Tuning a helical minibinder against emfourin

A valine in a loop near the C terminus stood out in the binding site on emfourin, a protealysin inhibitor from Rhizobiaceae. The second and third helices of an 83-residue minibinder both rested on it, and both also reached an earlier loop bearing methionine, leucine and isoleucine.

Target sequence: MKISLSESPNMLGIRMGAELDLSTLDDNEAEKVRKLVEPVVSVQSKEPAAAPGADVRSVVIAVDHDGKHTERRFPEADVPPEVAPLLHYLRTQAKVMKPNK

Starting binder: SGKKAIIKSYIKILESQKKYLKSKGAENSPKGKEFLEILERFLIELKRLNSPDIKDDDIDDEEFELVKYYSETIIKGFIKLIN

In silico complex, binder last:
């Protein structure tokens, strides 16, 4: 199981993210992370408010398991409570990311 | 070359910037609060790279250049924030 976080650029244009491969974790840590992931794959992505000209920042959490790719996108201001524990965990694993094109 | 020495120097600079902004109550404004969040999260990555377990050769050159570029971006943004 591989998990990734990708965040929109912040006010300085810096993009944060994370990549985690559960196979590199010990069994206890991997089990903890699996419990954090389970609610996230059960919720749907949220669309940002459709306000014209709104610059809405988002977080994207992707899970790759057994060849199945699941992706969930949330506005940063409207992250479901069920998703917040995984998001906070991934943010402690943060890496800077290259800017998109 | 001293990748970790450079990273350690950026940690010192950014910790000083964080301390200064907190002393001025920067978290009381939306821009200052966001800037402090960027500092805190970016410092997590720098401190991870500065871990005793990680040596200069363990740090990918592309990752190091990106970390350096973003450190400088934050330093420039700090100067603009405080005028």

All structures and binding outcomes here were computed, not measured. Each mutant was made from the current lead, initially the starting binder, and compared with it. Every mutation was in the binder.

The combination p.Ile38Leu, p.Glu62Tyr and p.Leu66Val ranked far worse. On helix 2, Ile38 had nestled against target Asn10, Met11 and Leu12. On helix 3, Glu62 had paired with target Lys98, and Leu66 had covered target Val96 through Lys98. The mutant could not be placed reliably, so the cause remained unclear.

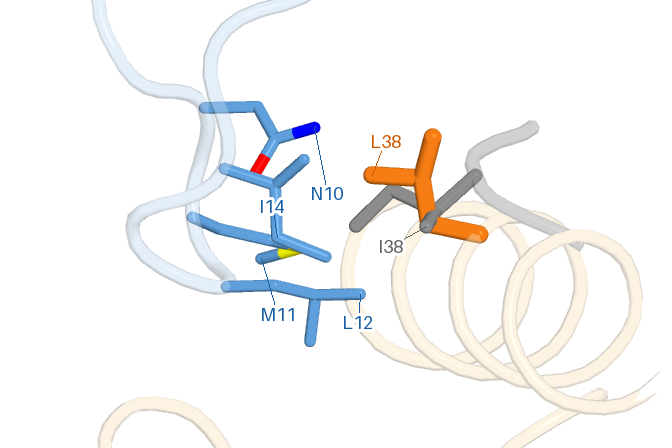
The p.Ile38Leu site beside target Asn10, Met11 and Leu12, with the old side chain gray, the new one orange and target residues blue. Only one of the repeated predictions is pictured each time, with dashes for its possible hydrogen bonds; the text goes by what most predictions agree on, which may be fewer bonds.

With p.Glu45Leu, p.Leu66Ala and p.Glu72Lys, predicted binding was essentially unchanged, and the lead was retained. Leu45 in helix 2 gave up a hydrogen bond to the target Val96 backbone but reached target Ala94. Ala66 lost most of the leucine's packing, perhaps offset as binder Tyr69 and Tyr70 met target Pro99. Position 72 stayed outside the interface.

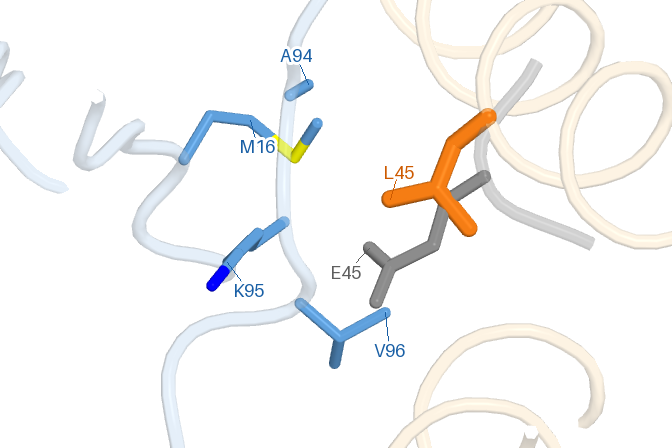
The p.Glu45Leu site with target Ala94, Lys95 and Val96.

A large predicted loss followed p.Phe35Val, p.Arg41Glu and p.Phe42Lys. These helix 2 phenylalanines had covered target Met11, Leu12, Met16 and Val96, while Arg41 had formed a salt bridge with target Glu7. No dependable complex emerged, plausibly because acid now faced acid and a lysine faced nonpolar surface.

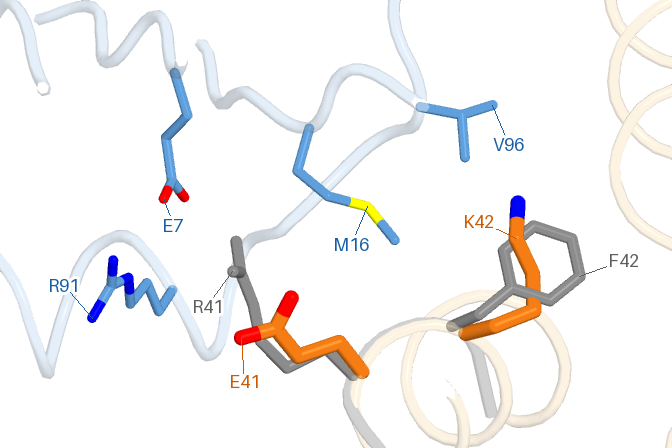
Mutations p.Arg41Glu and p.Phe42Lys, laid onto the earlier pose near target Glu7, Met16 and Val96.

The pair p.Glu34Leu and p.Phe35Ala was predicted to weaken binding greatly. Glu34 in helix 2 had bridged to target Arg57 and hydrogen-bonded to the target Met11 backbone. Leucine's side chain could do neither, and alanine offered little in place of a ring, which may explain why the binding mode became uncertain.

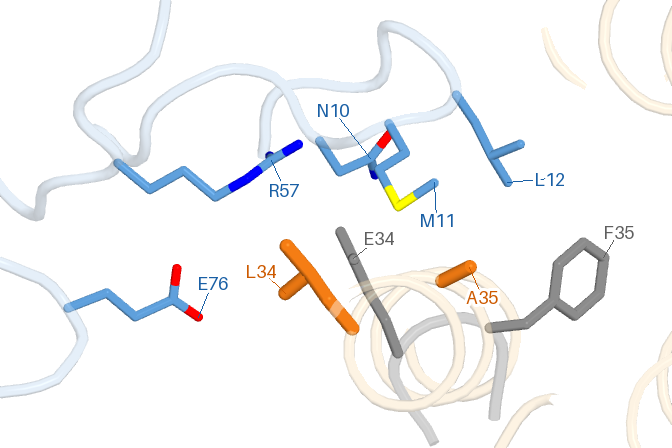
Mutations p.Glu34Leu and p.Phe35Ala near target Met11, Leu12 and Arg57.

Introducing p.Glu45Tyr and p.Leu66Trp gave a large predicted gain, and this mutant became the current lead. Tyr45 lost the glutamate's backbone hydrogen bond but kept target Lys95 and Val96 and added Met16. Trp66 spanned target Val96 through Pro99. Binder Tyr69 and Tyr70 also engaged that proline, and binder Arg48 bonded to the target Gln93 backbone, although some packing elsewhere lapsed. Broad rings probably covered this loop better, but neither mutation was tested alone.

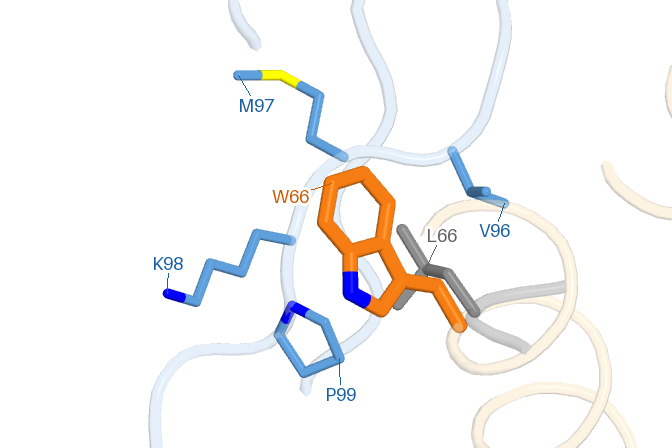
The p.Leu66Trp site against target Val96 through Pro99.

Adding p.Ile44Ser, p.Val67Ile and p.Thr73Arg was expected to enhance affinity, and all three entered the current lead. In helix 3, Thr73 had by then only grazed target Leu12, whereas the longer arginine hydrogen-bonded to its backbone. Binder Ile74 also regained its packing there. Position 44 made no lasting contact and position 67 still only brushed target Val96, so Arg73 was the likeliest, though unproven, contributor.

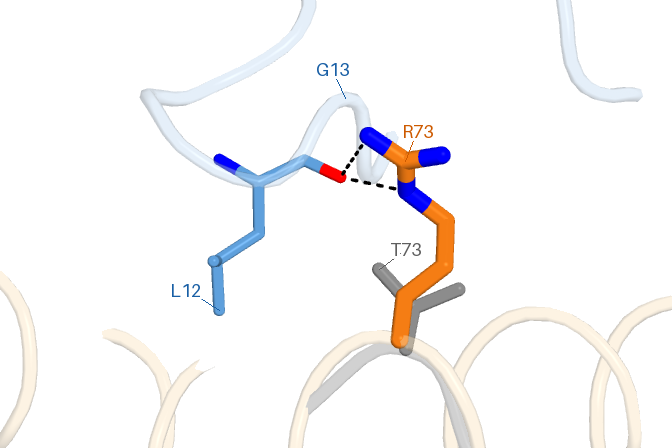
The p.Thr73Arg site beside target Leu12 and Gly13.

The mutant carrying p.Glu34Leu, p.Arg48Val and p.Arg73Asp ranked much worse. In the lead, Glu34 paired with target Arg57, Arg48 in helix 2 bonded to the backbone of target Thr92 and Ala94, and Arg73 to that of target Leu12. The replacements were poorly suited to these polar roles, and no trustworthy pose was found.

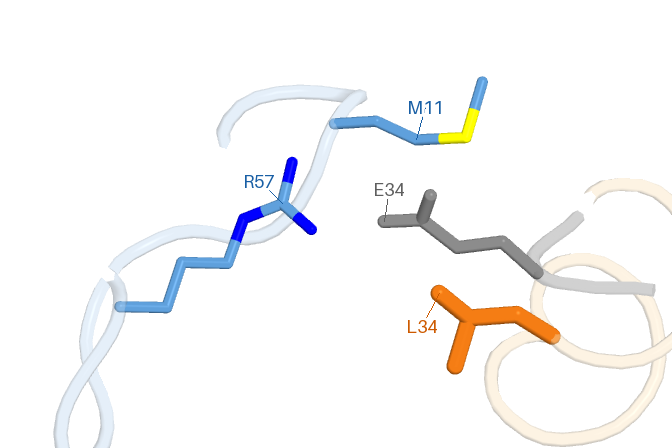
Mutation p.Glu34Leu, laid onto the earlier pose near target Met11 and Arg57.

Together, p.Tyr45Leu, p.Ile67Lys and p.Arg73Val were expected to reduce affinity sharply. Leu45 held target Lys95 but released Met16 and Val96, and Lys67 found no stable partner. Val73 leaned on target Ile14 instead of bonding to the loop backbone. That new nonpolar contact apparently could not repay the losses.

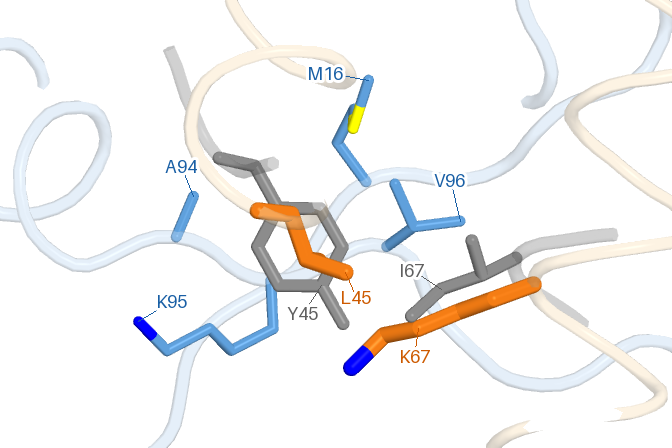
Mutations p.Tyr45Leu and p.Ile67Lys with target Met16, Lys95 and Val96.

The reversions p.Tyr45Glu, p.Trp66Leu and p.Ile67Val produced a large predicted loss. Glu45 recovered its bond to the target Val96 backbone, and binder Glu62 its salt bridge with target Lys98. However, position 45 no longer reached target Met16, nor position 66 target Pro99. With position 67 marginal either way, this supported the inference that aromatic coverage outweighed those polar links.

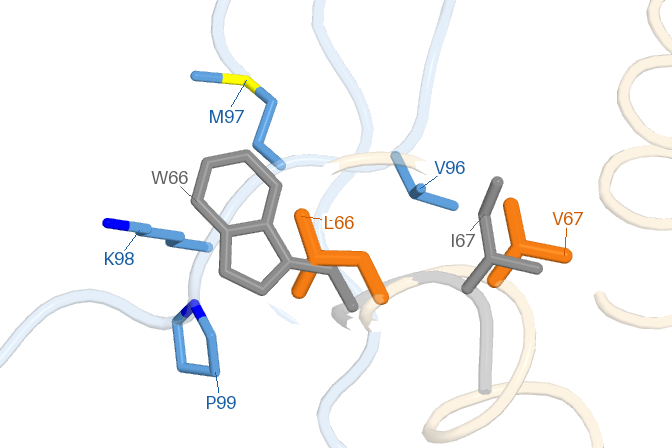
Mutations p.Trp66Leu and p.Ile67Val along target Val96 through Pro99.

With p.Glu34Arg and p.Glu63Ala, the binder ranked far worse. The salt bridge to target Arg57 gave way to neighbouring positive charges, and position 34 left target Met11. Glu63 in helix 3 had merely skimmed the target, making charge reversal the more probable cause.

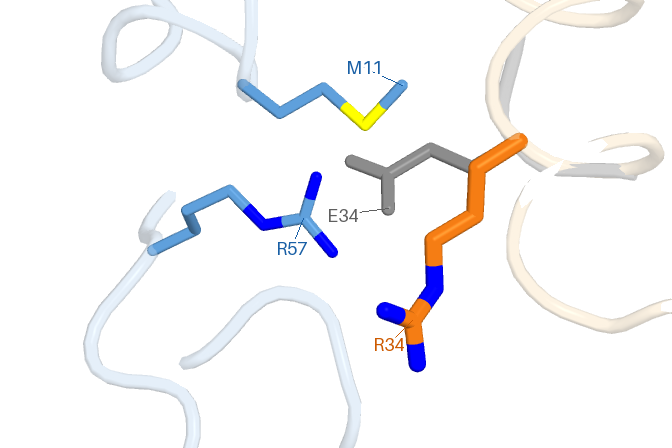
The p.Glu34Arg site with target Met11 and Arg57.

The helix 2 mutations p.Lys31Gln, p.Phe35Ile and p.Ile38Val were predicted to weaken binding. Position 31 stayed peripheral, position 35 shifted from target Leu12 to Met11, and the shorter Val38 lost that methionine. Binder Arg73 also lost its backbone bond, suggesting that this loop was sensitive to shape as well as hydrophobicity.

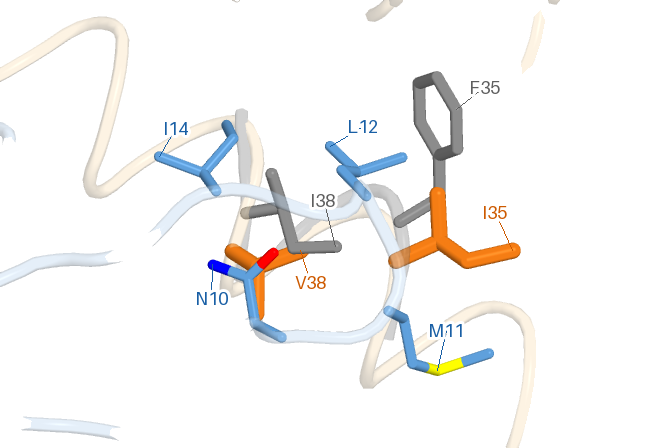
Mutations p.Ile38Val and p.Phe35Ile beside target Asn10, Met11 and Leu12.

Combining p.Arg73Lys with p.Ile74Phe brought a large predicted loss. Lysine kept the charge but not the hydrogen bond to target Leu12, while Phe74 touched target Leu12 and Ile14 as isoleucine had. Arginine's branched hydrogen-bonding group may have mattered, although a poor fit of the ring could not be excluded.

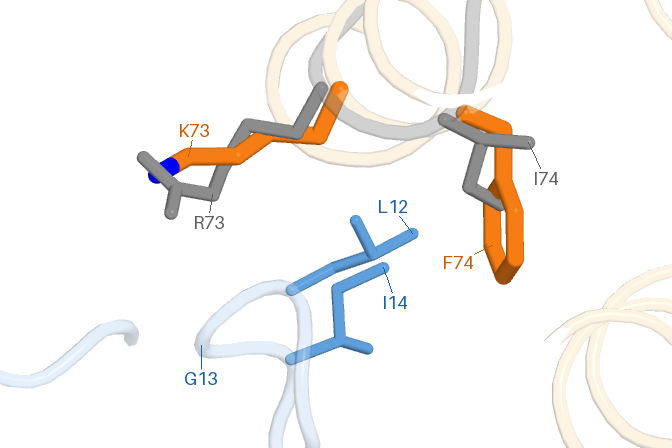
Mutations p.Ile74Phe and p.Arg73Lys near target Leu12, Gly13 and Ile14.

The set p.Arg41Val, p.Arg48Leu and p.Tyr69Gln was expected to reduce affinity greatly. Val41 lay against target Met16, Ala94 and Lys95 but could not pair with target Glu7. Leu48 disengaged from target Thr92 through Ala94, and Gln69 from target Pro99. Extra packing at position 41 seemed a poor substitute for these anchors.

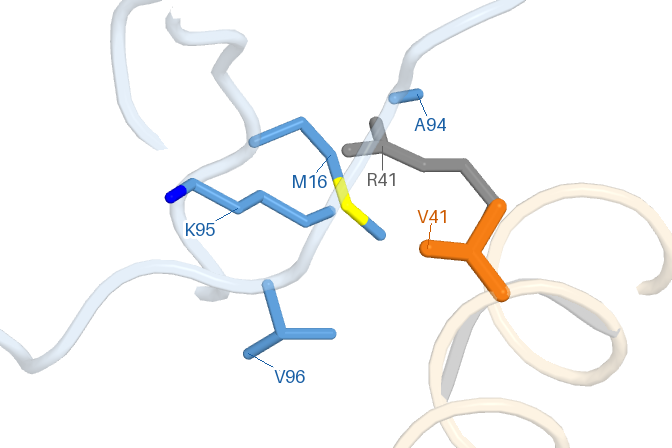
The p.Arg41Val site near target Met16, Ala94 and Lys95, with the old binder laid onto the new pose.

A mutant with p.Ile38Tyr, p.Tyr70Ile and p.Arg73Val ranked far worse. Tyr70 in helix 3 had joined both target loops, contacting Ile14, Val96 and Pro99 and bonding to the Arg15 and Met97 backbones. Isoleucine lacked its ring and hydroxyl, Val73 lacked arginine's donors, and Tyr38 may have been too bulky. The modelled complex was too uncertain to distinguish these explanations.

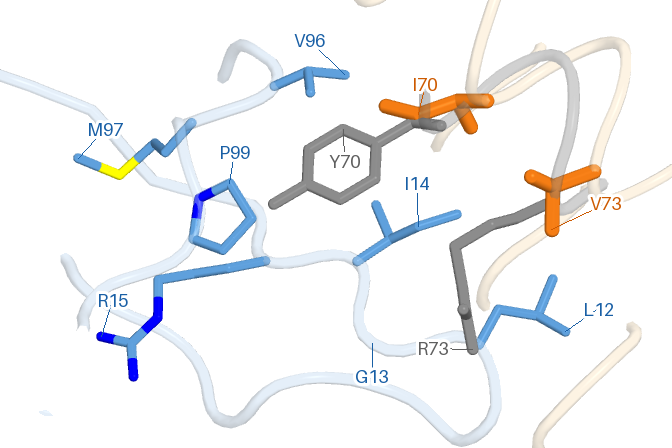
Mutations p.Tyr70Ile and p.Arg73Val with target Leu12, Ile14, Arg15 and Met97.

Mutations p.Tyr45Leu, p.Trp66Asp and p.Arg73Thr were predicted to weaken binding severely. Leu45 fell short of target Met16, Asp66 only skirted target Val96 and Lys98, and Thr73 lost the bond to target Leu12. A small acid apparently could not replace tryptophan's broad surface, even beside a lysine.

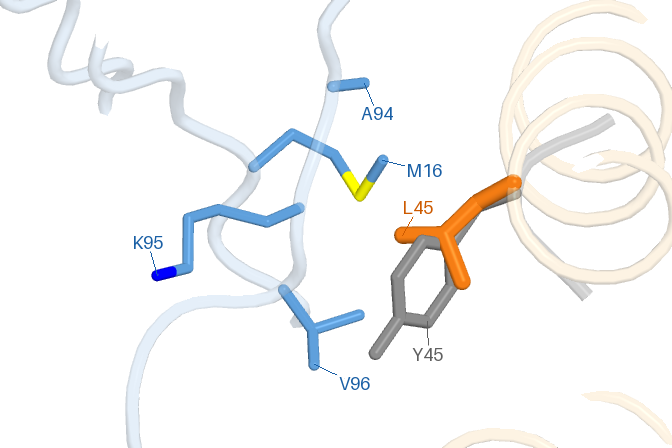
The p.Tyr45Leu site with target Met16, Lys95 and Val96.

For p.Glu34Tyr, p.Arg48Tyr and p.Glu63Ile, the predicted loss was large. Tyr34 rested on target Asn10, Met11 and Arg57 without a salt bridge, Tyr48 abandoned the target Thr92 and Ala94 backbones, and Ile63 remained marginal. Rings seemed less useful where charged side chains had made specific bonds.

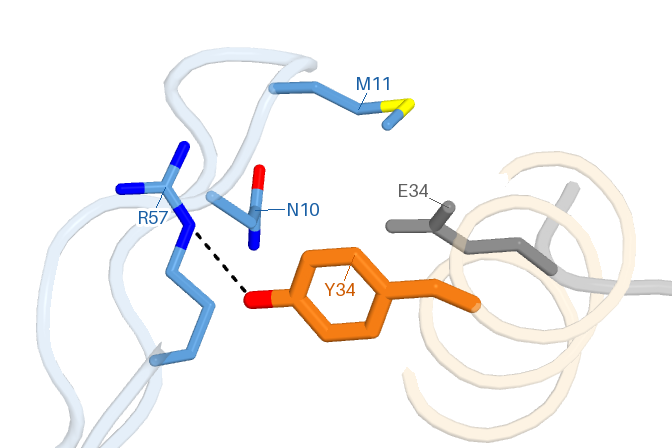
The p.Glu34Tyr site beside target Asn10, Met11 and Arg57.

Pairing p.Ile38Val with p.Tyr70Trp ranked much worse. Val38 retained target Asn10 but lost Met11 and Leu12. Trp70 added target Gly13 and kept the bond to Met97, yet lost the bond to Arg15, while binder Trp66 slipped off target Val96. Both underfilling at position 38 and crowding at position 70 were plausible.

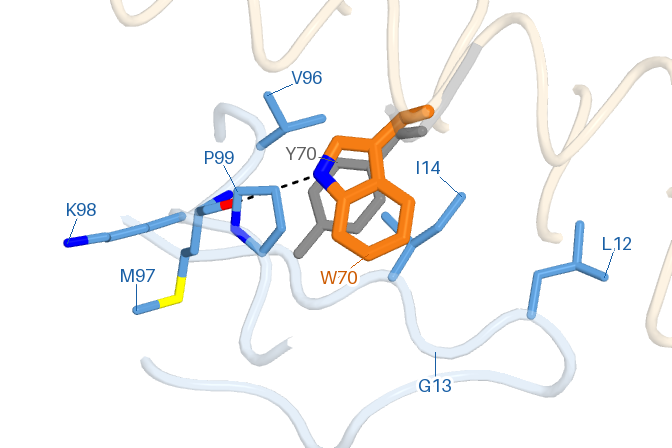
The p.Tyr70Trp site among target Gly13, Ile14, Val96, Met97 and Pro99.

The trio p.Glu15Lys, p.Glu34Tyr and p.Trp66Tyr was expected to reduce affinity. Lys15 in helix 1 lay outside the interface. Tyr34 traded the salt bridge for hydrogen bonds to target Arg57 and the Met11 backbone, and Tyr66 still spanned target Val96 through Pro99. The missing charge pair or the smaller ring could have been responsible.

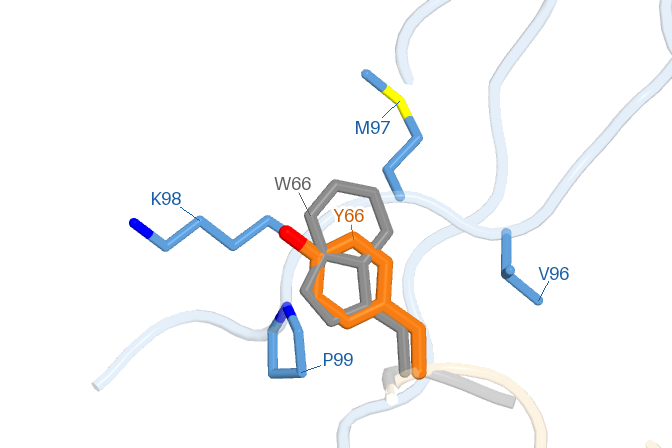
The p.Trp66Tyr site along target Val96 through Pro99.

In helix 1, p.Ser9Glu and p.Leu14Ile gave a predicted loss. Neither position had a lasting target contact before or after, so direct contacts offered no explanation. Binder Ile38 and Ile74 both left target Leu12, and binder Arg41 left target Met16, hinting at an indirect shift of the helices.

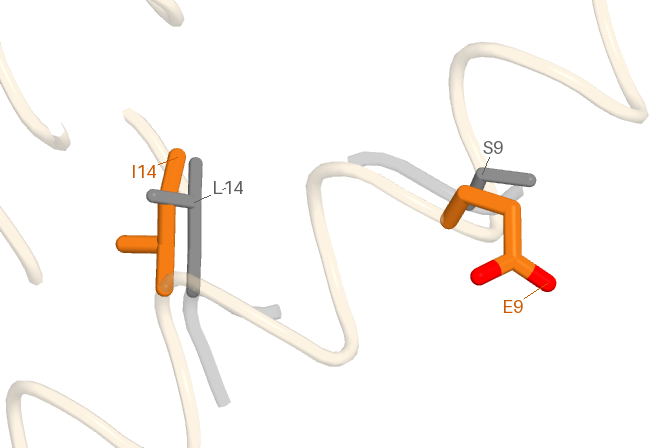
Mutations p.Ser9Glu and p.Leu14Ile, with no target residue near enough to be drawn.

The best design overall carried p.Ile44Ser, p.Glu45Tyr, p.Leu66Trp, p.Val67Ile and p.Thr73Arg. It ranked far better than the start, and its interface was modelled with confidence.

Final binder: SGKKAIIKSYIKILESQKKYLKSKGAENSPKGKEFLEILERFLSYLKRLNSPDIKDDDIDDEEFEWIKYYSERIIKGFIKLIN

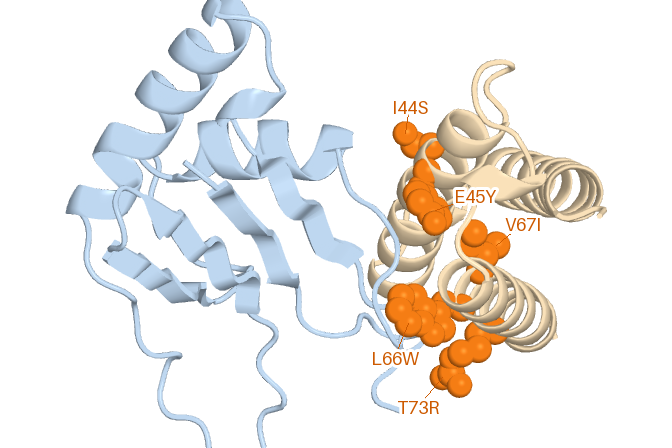
The final complex, with the target pale blue, the binder pale orange and side chains that differ from the start as orange spheres.

The predictions favored aromatic coverage of the target loop around Val96: binder Tyr45 reaching across to target Met16, binder Trp66 and Tyr69 meeting target Pro99, and binder Tyr70 bonding to the backbones of both loops. Against target Asn10 through Ile14, they favored closely fitting nonpolar side chains, namely binder Phe35, Ile38 and Ile74, with binder Phe42 on target Val96. Around this core, they preferred binder Glu34 opposite target Arg57, binder Arg41 opposite target Glu7, and arginines at binder positions 48 and 73 to bond with the target backbone.

The changes to avoid were reversing those charges, shrinking the rings at positions 45 and 66, and assuming that similar side chains were interchangeable at positions 38, 70 and 73. Because mutations always came in groups, each of these preferences remained an inference.